A binder for this MarR family transcriptional regulator from Actinomycetes has to cover a helical surface where greasy and aromatic side chains lie among charged ones. The chemical problem is to bury the former without stranding the polar groups beside them. All structures and binding effects here are model predictions, so experiments could give different answers.

Target sequence: MFTELDRHRRTLSQRATLGTADMRLLWLLSDDEPRTLKQIAERLGLEQSTANRQVNAAVTAGLLVRERDHSAAPYRFTATPRGAREFERNLHATLDTYRHALNALGPDRARFLDLLQKFLDACGGSLDAETTVIRRDELG

Starting binder, a 65-residue minibinder with three helices: SREEKREKAFRIVLRFFRKKFFFGPDDITEEEREEFRKVKEEFKGEDWLEDLLIMLLLFYYFLFN

Predicted structure:
Amino acid sequence: MFTELDRHRRTLSQRATLGTADMRLLWLLSDDEPRTLKQIAERLGLEQSTANRQVNAAVTAGLLVRERDHSAAPYRFTATPRGAREFERNLHATLDTYRHALNALGPDRARFLDLLQKFLDACGGSLDAETTVIRRDELG
Amino acid sequence: SREEKREKAFRIVLRFFRKKFFFGPDDITEEEREEFRKVKEEFKGEDWLEDLLIMLLLFYYFLFN
């Protein structure tokens, strides 16, 4: 995984780092289903004016494309191929950073991950057994 | 081939967590749940998968904080 991430970074030759707004948009739109501004705002928990500004900036940056089926239909947005590649590049770079940090913990890695998951549960309250990974036998 | 399997699994996990974070449990199809369950079974016990799941949760919290 590290070697593959390094190769992608060098091949793309991109210095640009996506901001969190672009990362949220691109992740939401990564299923290639076109979505309206209202749908995007709802799913990201944004006010419509904020979503409008973020989506239009992403279109201008070449990360999203706007289209409509006919003149009376609302505009819908999808990620461009470049937007999808930029999302994956930035995601892999972030996960690589996390992995290096975890590896630096050595034998404390498993305990740290258990505590992190408990901390995230307390922060969000949104985790469940389907997505949770806990080393119960080490903590009792 | 092993690297290819991990890449395929990573994309399945990423799509599953996308649904879970941006939508809700009712929006996740039975096909998507089955794909994710197969990934968990294929890579069960591997640190790679366990770490990925937690790192994606952390990634999500950074995006919204």
């Amino acid at each position: 995984m590290f070697t593959e991430l390094d190769r992608h970074r060098r091949t793309l030759s991109q210095r640009a780092t996506l901001g969190t707004a672009d990362m949220r948009l691109l992740w939401l739109l990564s299923d290639d289903e076109p979505r309206t501004l209202k749908q995007i705002a709802e799913r990201l928990g944004l006010e419509q004016s904020t979503a409008n500004r973020q989506v239009n900036a992403a279109v201008t940056a070449g990360l999203l494309v706007r289209e409509r089926d006919h003149s009376a239909a609302p505009y819908r947005f999808t990620a461009t191929p470049r937007g999808a590649r930029e999302f994956e590049r930035n995601l892999h770079a972030t996960l690589d950073t996390y992995r290096h940090a975890l590896n630096a913990l050595g034998p404390d890695r498993a305990r740290f991950l258990d505590l992190l998951q408990k901390f995230l549960d307390a922060c969000g309250g949104s985790l469940d057994a389907e997505t949770t990974v806990i080393r119960r036998d080490e903590l009792g | 081939s092993r690297e290819e399997k991990r890449e395929k699994a990573f994309r399945i996990v990423l799509r599953f967590f996308r649904k879970k974070f941006f939508f809700g449990p009712d929006d996740i199809t039975e096909e998507e749940r089955e794909e994710f369950r197969k990934v968990k079974e294929e890579f069960k016990g591997e640190d790679w998968l366990e770490d990925l799941l937690i790192m994606l949760l952390l990634f999500y919290y950074f995006l919204f904080n």

Mutations always refer to the binder. Each mutant is built on the working design, the best so far, and compared with it.

Should F17R/D27E/F36N be made, predicted recognition of the target stays about the same. In helix 1, R17 keeps the phenylalanine's contact with target T131, adding a hydrogen bond to it and a salt bridge to target D128. In helix 2, N36 leaves target E130 and binder R33 loses its bridge there, so gains and losses may cancel. Loop residue E27 makes no lasting contact. The working design stands.

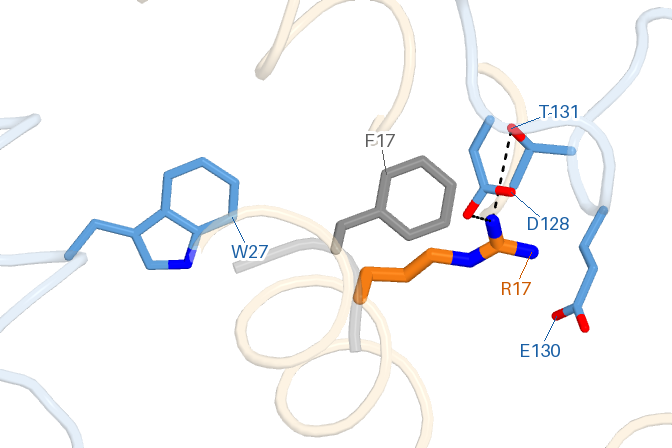
F17R near target D128, E130 and T131, with the old side chain gray, the new one orange and target residues blue. In every panel, a dashed line is a polar contact in that particular model; only those that persist from model to model count as bonds in the text.

Note on E3S/F16H/F23H: predicted binding goes down sharply. In the loop after helix 1's core, the picture is mixed: H23 hydrogen-bonds to target R43 but gives up target L28, and binder R18 loses its hydrogen bonds to the backbone of target W27 and L28. H16 only grazes target E130, and position 3 stays off the interface. Losing both nonpolar cover and backbone bonds plausibly explains the drop.

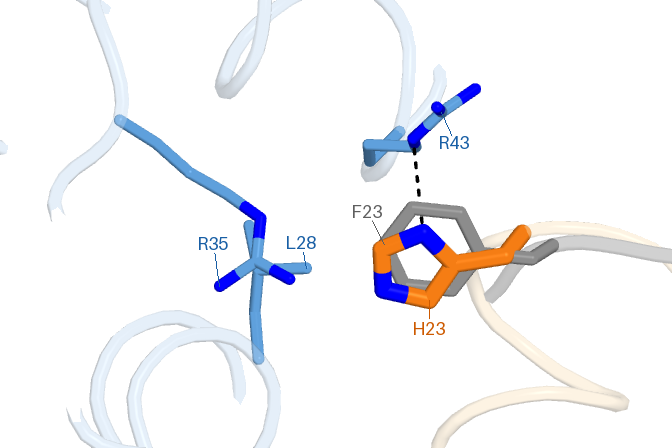
F23H beside target L28, R35 and R43.

E3I/R18K/Y60H appears, in the model, to impair binding severely. K18 retains the salt bridge to target D31 but not arginine's hydrogen bonds to the target backbone, suggesting that charge alone is insufficient here. In helix 3, H60 loses a marginal touch on target W27, while I3 contacts nothing.

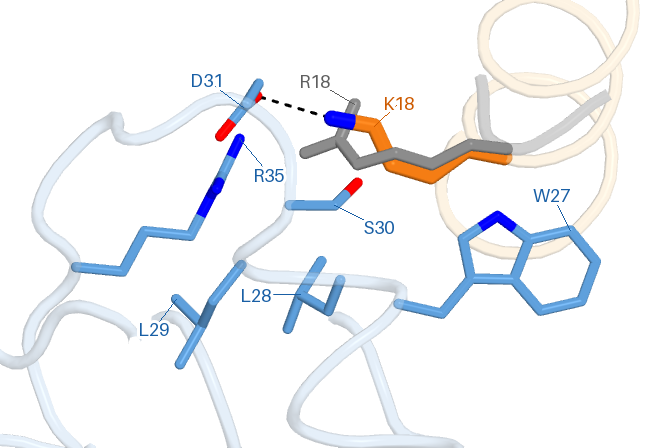
R18K with target W27, L28, D31 and R35.

The R15K/F16Y/R18H variant is predicted to gain strength over the working design. H18 preserves the backbone hydrogen bonds to target W27 and L28 and nestles against both. It gives up the bridge to target D31 but also removes a positive charge near target R35. Y16, with its added hydroxyl, hydrogen-bonds to target E130, and position 15 remains out of contact. Either helix 1 change at the interface could be responsible, and all three mutations are carried forward.

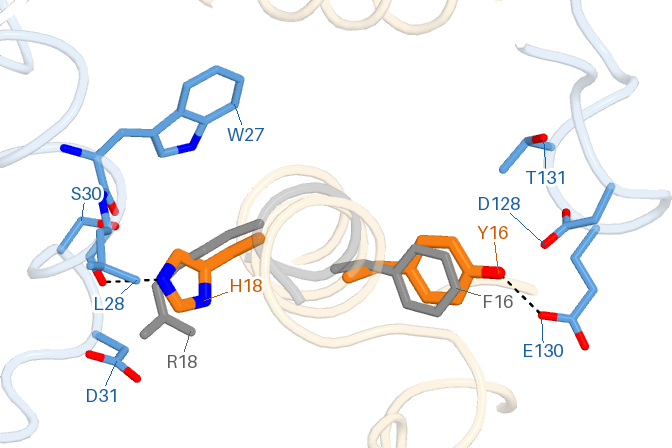
R18H and F16Y with target W27, L28, D31 and E130.

R11K/H18M/F22E vs. the working design: much weaker by prediction. K11 keeps the salt bridge to target E88, but M18 cannot supply histidine's backbone hydrogen bonds. E22 hydrogen-bonds to target W27 and R43 while abandoning target L28 and L44, probably a poor trade in so greasy a spot.

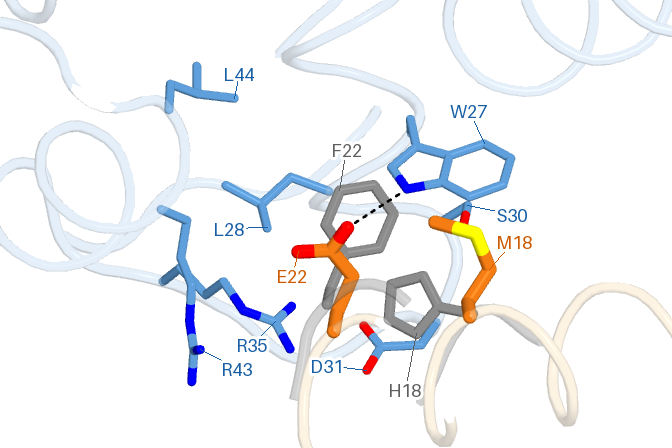
H18M and F22E among target W27, L28, R43 and L44.

With R11Q/F22W/E50P, recognition is expected to deteriorate. W22 retains the phenylalanine's partners and adds target R43, and P50 in helix 3 settles against target V133 and R135. Neutral Q11, however, forfeits the salt bridge to target E88. That may outweigh the added contacts, though the larger ring or the helical proline could also cost something.

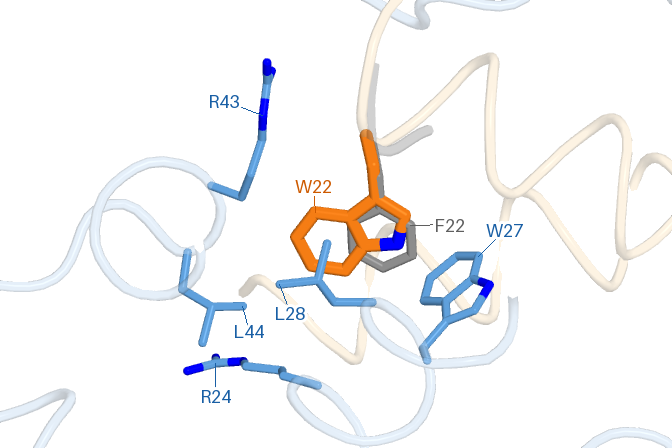
F22W with target W27, L28, R43 and L44.

Note on K5L/K40R/L56F: modelled binding goes down. Position 5 is away from the target. R40 in helix 2 keeps the hydrogen bond to the backbone of target E130 but rests against it less, while F56 in helix 3 adds target W27 to its contact with target L95. These small differences give no clear explanation.

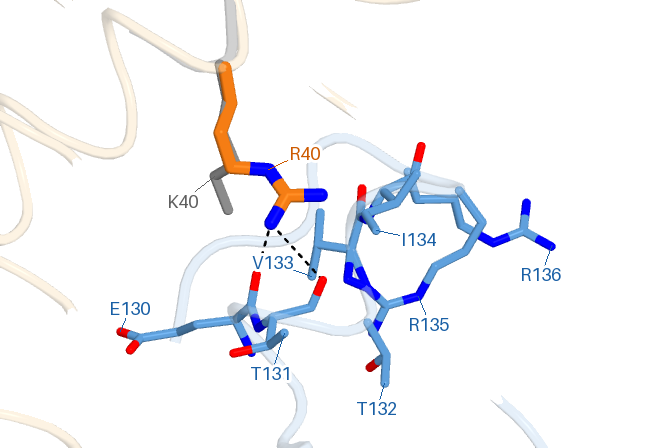
K40R beside target E130 and T131.

D47P/L56F also appears to impair predicted binding. P47 removes a helix 3 salt bridge to target R109, and binder M55 slips off target L102. F56 now reaches target L91 as well as L95. It features in both of these weaker mutants, hinting that extra bulk is unhelpful, but it is never tested alone.

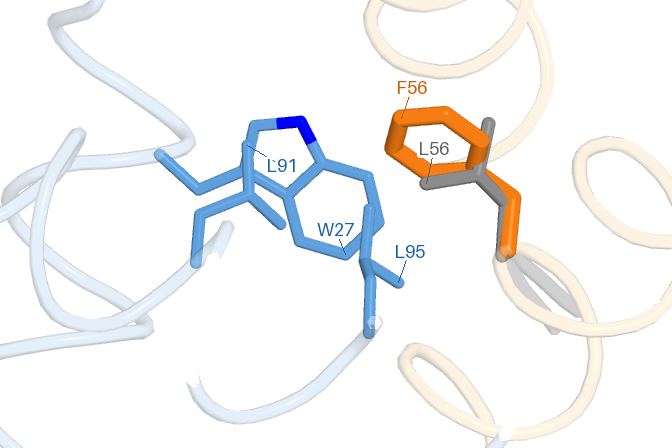
L56F with target W27, L91 and L95.

The interaction made by L14F/L57K gains strength in the prediction. In helix 1, L14 reaches only target L91, whereas F14 also meets target W27, S30 and F87, apparently filling an aromatic-lined hollow. In helix 3, K57 gives up target L127 and merely brushes target Q117 and T131. The contacts point to F14 as the likelier contributor, and both mutations join the working design.

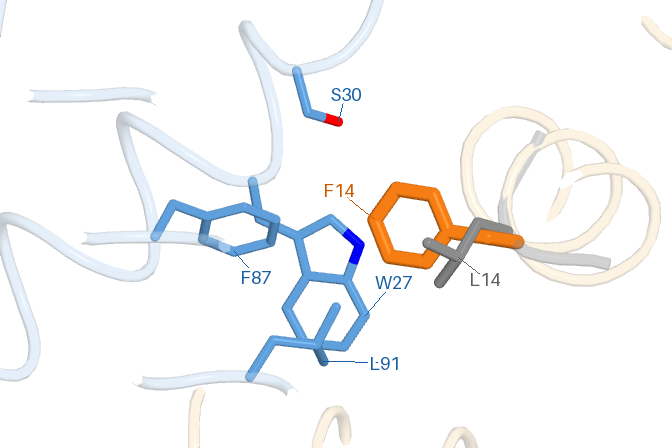
L14F among target W27, S30, F87 and L91.

Y16L/F21L/Y60F vs. the working design: weaker, as computed. L16 cannot hydrogen-bond to target E130 and loses steady contact. L21 and F60 still lie against target W27, but the binder shifts position, so the lost hydrogen bond is only one candidate cause.

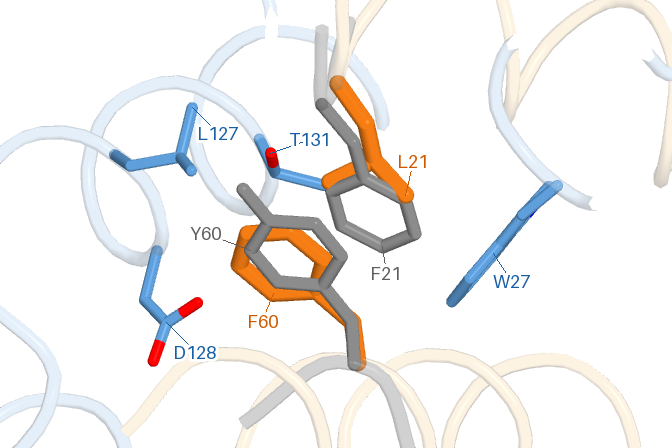
F21L and Y60F around target W27.

Should L53R/L58Y/F62Y be made in helix 3, predicted recognition deteriorates greatly. Y58 adds target L120 to leucine's partners, target Y98 and L116, while positions 53 and 62 remain peripheral. The binder shifts, and its H18, F22 and F23 lose contacts with target L28 or L44. The bulkier Y58 may be prying that patch apart.

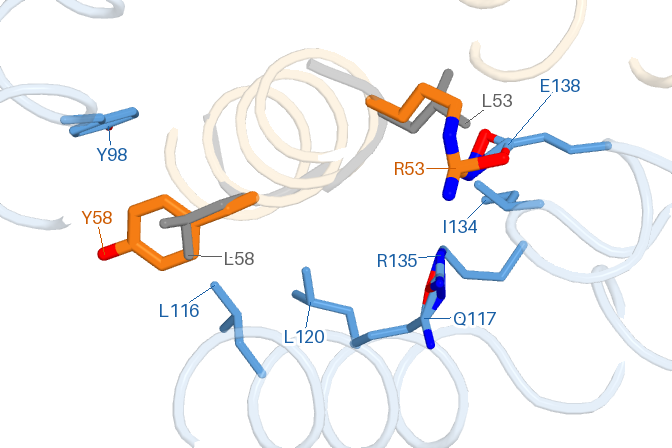
L58Y and L53R near target Y98, L116, Q117 and L120.

Note on H18E/D51T/L56S: predicted binding falls steeply, and the model finds no reliable placement for the binder. The new contacts are therefore unknown. Chemically, E18 would put an acid near target D31, T51 cannot form aspartate's salt bridges to target R99 and R109, and S56 offers little cover for target L95.

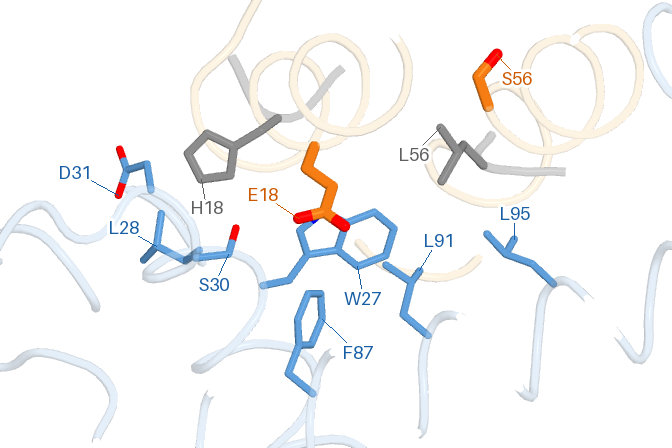
H18E and L56S, overlaid on the earlier design's pose, near target W27, D31 and L95.

K20L/F62H appears to have little effect on modelled binding. L20 in helix 1 loses both the salt bridge to target D128 and the contact with target T131, suggesting that these are dispensable. H62, like F62, only skims target Y98. Neither mutation is kept.

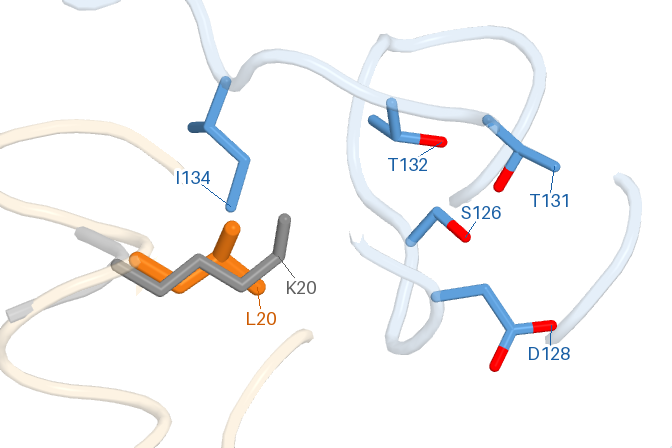
K20L near target D128 and T131.

The F22V/F23W/E50R variant is expected to lose strength against the working design. V22 no longer reaches target L44, binder H18 parts from target L28, and binder R11 loses its bridge to target E88. W23 adds a hydrogen bond to the backbone of target L28 and R50 bridges to target D114, but these apparently fail to compensate.

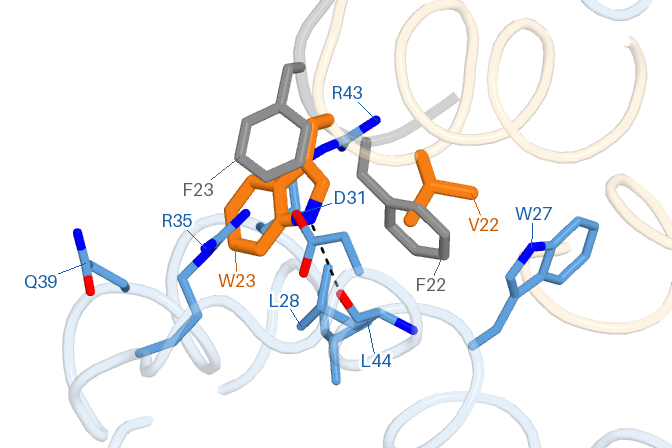
F23W and F22V with target W27, L28, R43 and L44.

F14I/K40R vs. the working design: predicted weaker. I14 retains only target L91, leaving target W27, S30 and F87, which supports the case for a ring here. R40 adds a hydrogen bond to the backbone of target T132, but it also appears in an earlier weaker mutant and may share the blame. Binder D51 loses its bridge to target R99 as well.

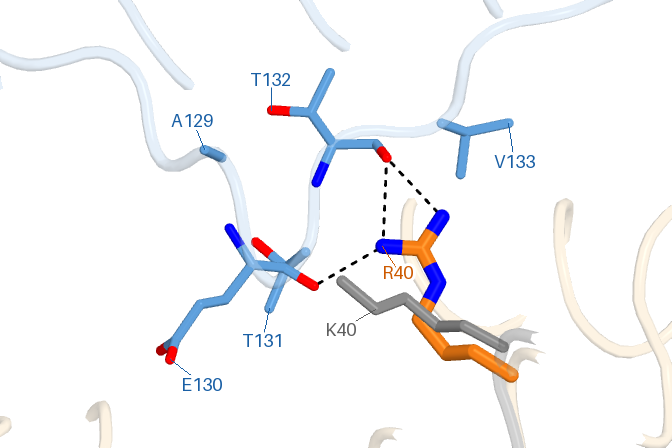
K40R beside target E130 and T132.

With F22S/L63V/F64W, computed recognition deteriorates markedly. S22 hydrogen-bonds to target W27 but leaves target L28 and L44. At the end of helix 3, the shorter V63 loses target T20, M23 and W27 and a backbone hydrogen bond to target R24. W64 trades target R24 for W27. Shrinking positions 22 and 63 together probably leaves this patch underfilled.

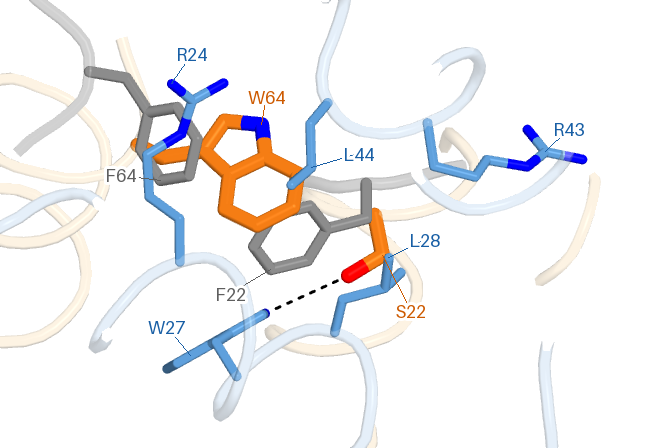
F22S and F64W with target R24, W27, L28 and L44.

Note on R33Y/E50R: predicted binding stays roughly put. Y33 loses the salt bridge to target E130, and R50 is as peripheral as the glutamate it replaces. The binder shifts and its D51 loses the bridge to target R99, so neither bridge seems essential. The working design is unchanged.

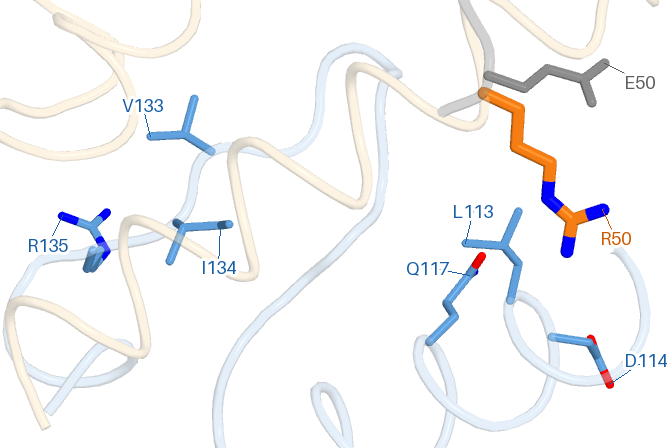
E50R near target L113, D114, I134 and R135.

D51I/I54L appears to impair modelled binding heavily. I51 exchanges the salt bridges to target R99 and R109 for nonpolar contact with target L95 and R99. L54 gains target Y98 but loses Q117, and as the binder shifts, its M55 leaves target R99 and L102. Removing the acid from between the arginines is a plausible cause, although the altered branching at 54 may contribute.

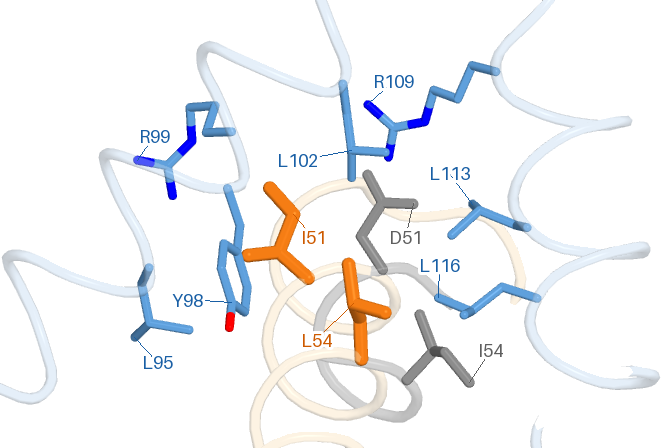
D51I and I54L among target Y98, R99, R109 and L113.

The best design overall is the start plus R15K/F16Y/R18H and L14F/L57K. Its predicted binding is far better than the start's, with a confidently modelled interface.

Final sequence: SREEKREKAFRIVFKYFHKKFFFGPDDITEEEREEFRKVKEEFKGEDWLEDLLIMLKLFYYFLFN

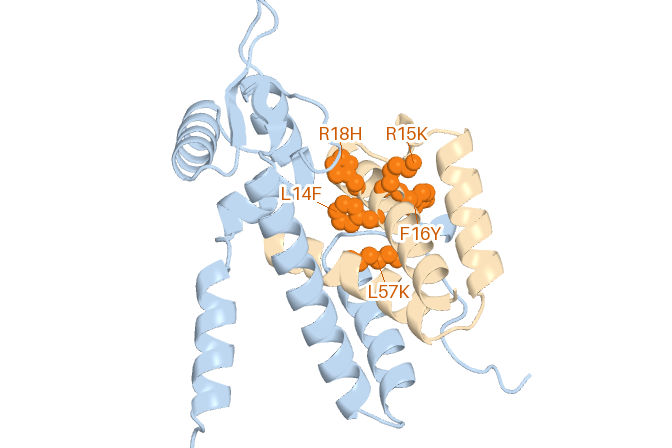
The final complex, with the target pale blue, the binder pale orange and side chains that differ from the start as orange spheres.

The predictions favor a binder that surrounds target W27 and its neighbors with large nonpolar side chains: phenylalanine at 14, 22 and 23, and leucine at 63. Position 18 does best with a group that hydrogen-bonds to the backbone of target W27 and L28, as histidine and arginine can. Along helix 3, binder I54, M55, L56, L58 and F59 cover the nonpolar stretch around target L91, L95, Y98 and L116. The favored polar partners are an acid at 51 facing target R109, a base at 11 facing target E88, and tyrosine at 16 facing target E130, while the salt bridges from binder positions 20 and 33 look optional. Since the mutations come in groups, these assignments are inferences. The predictions argue against small or polar residues at 22, extra bulk at 56 or 58, and removing the acid at 51.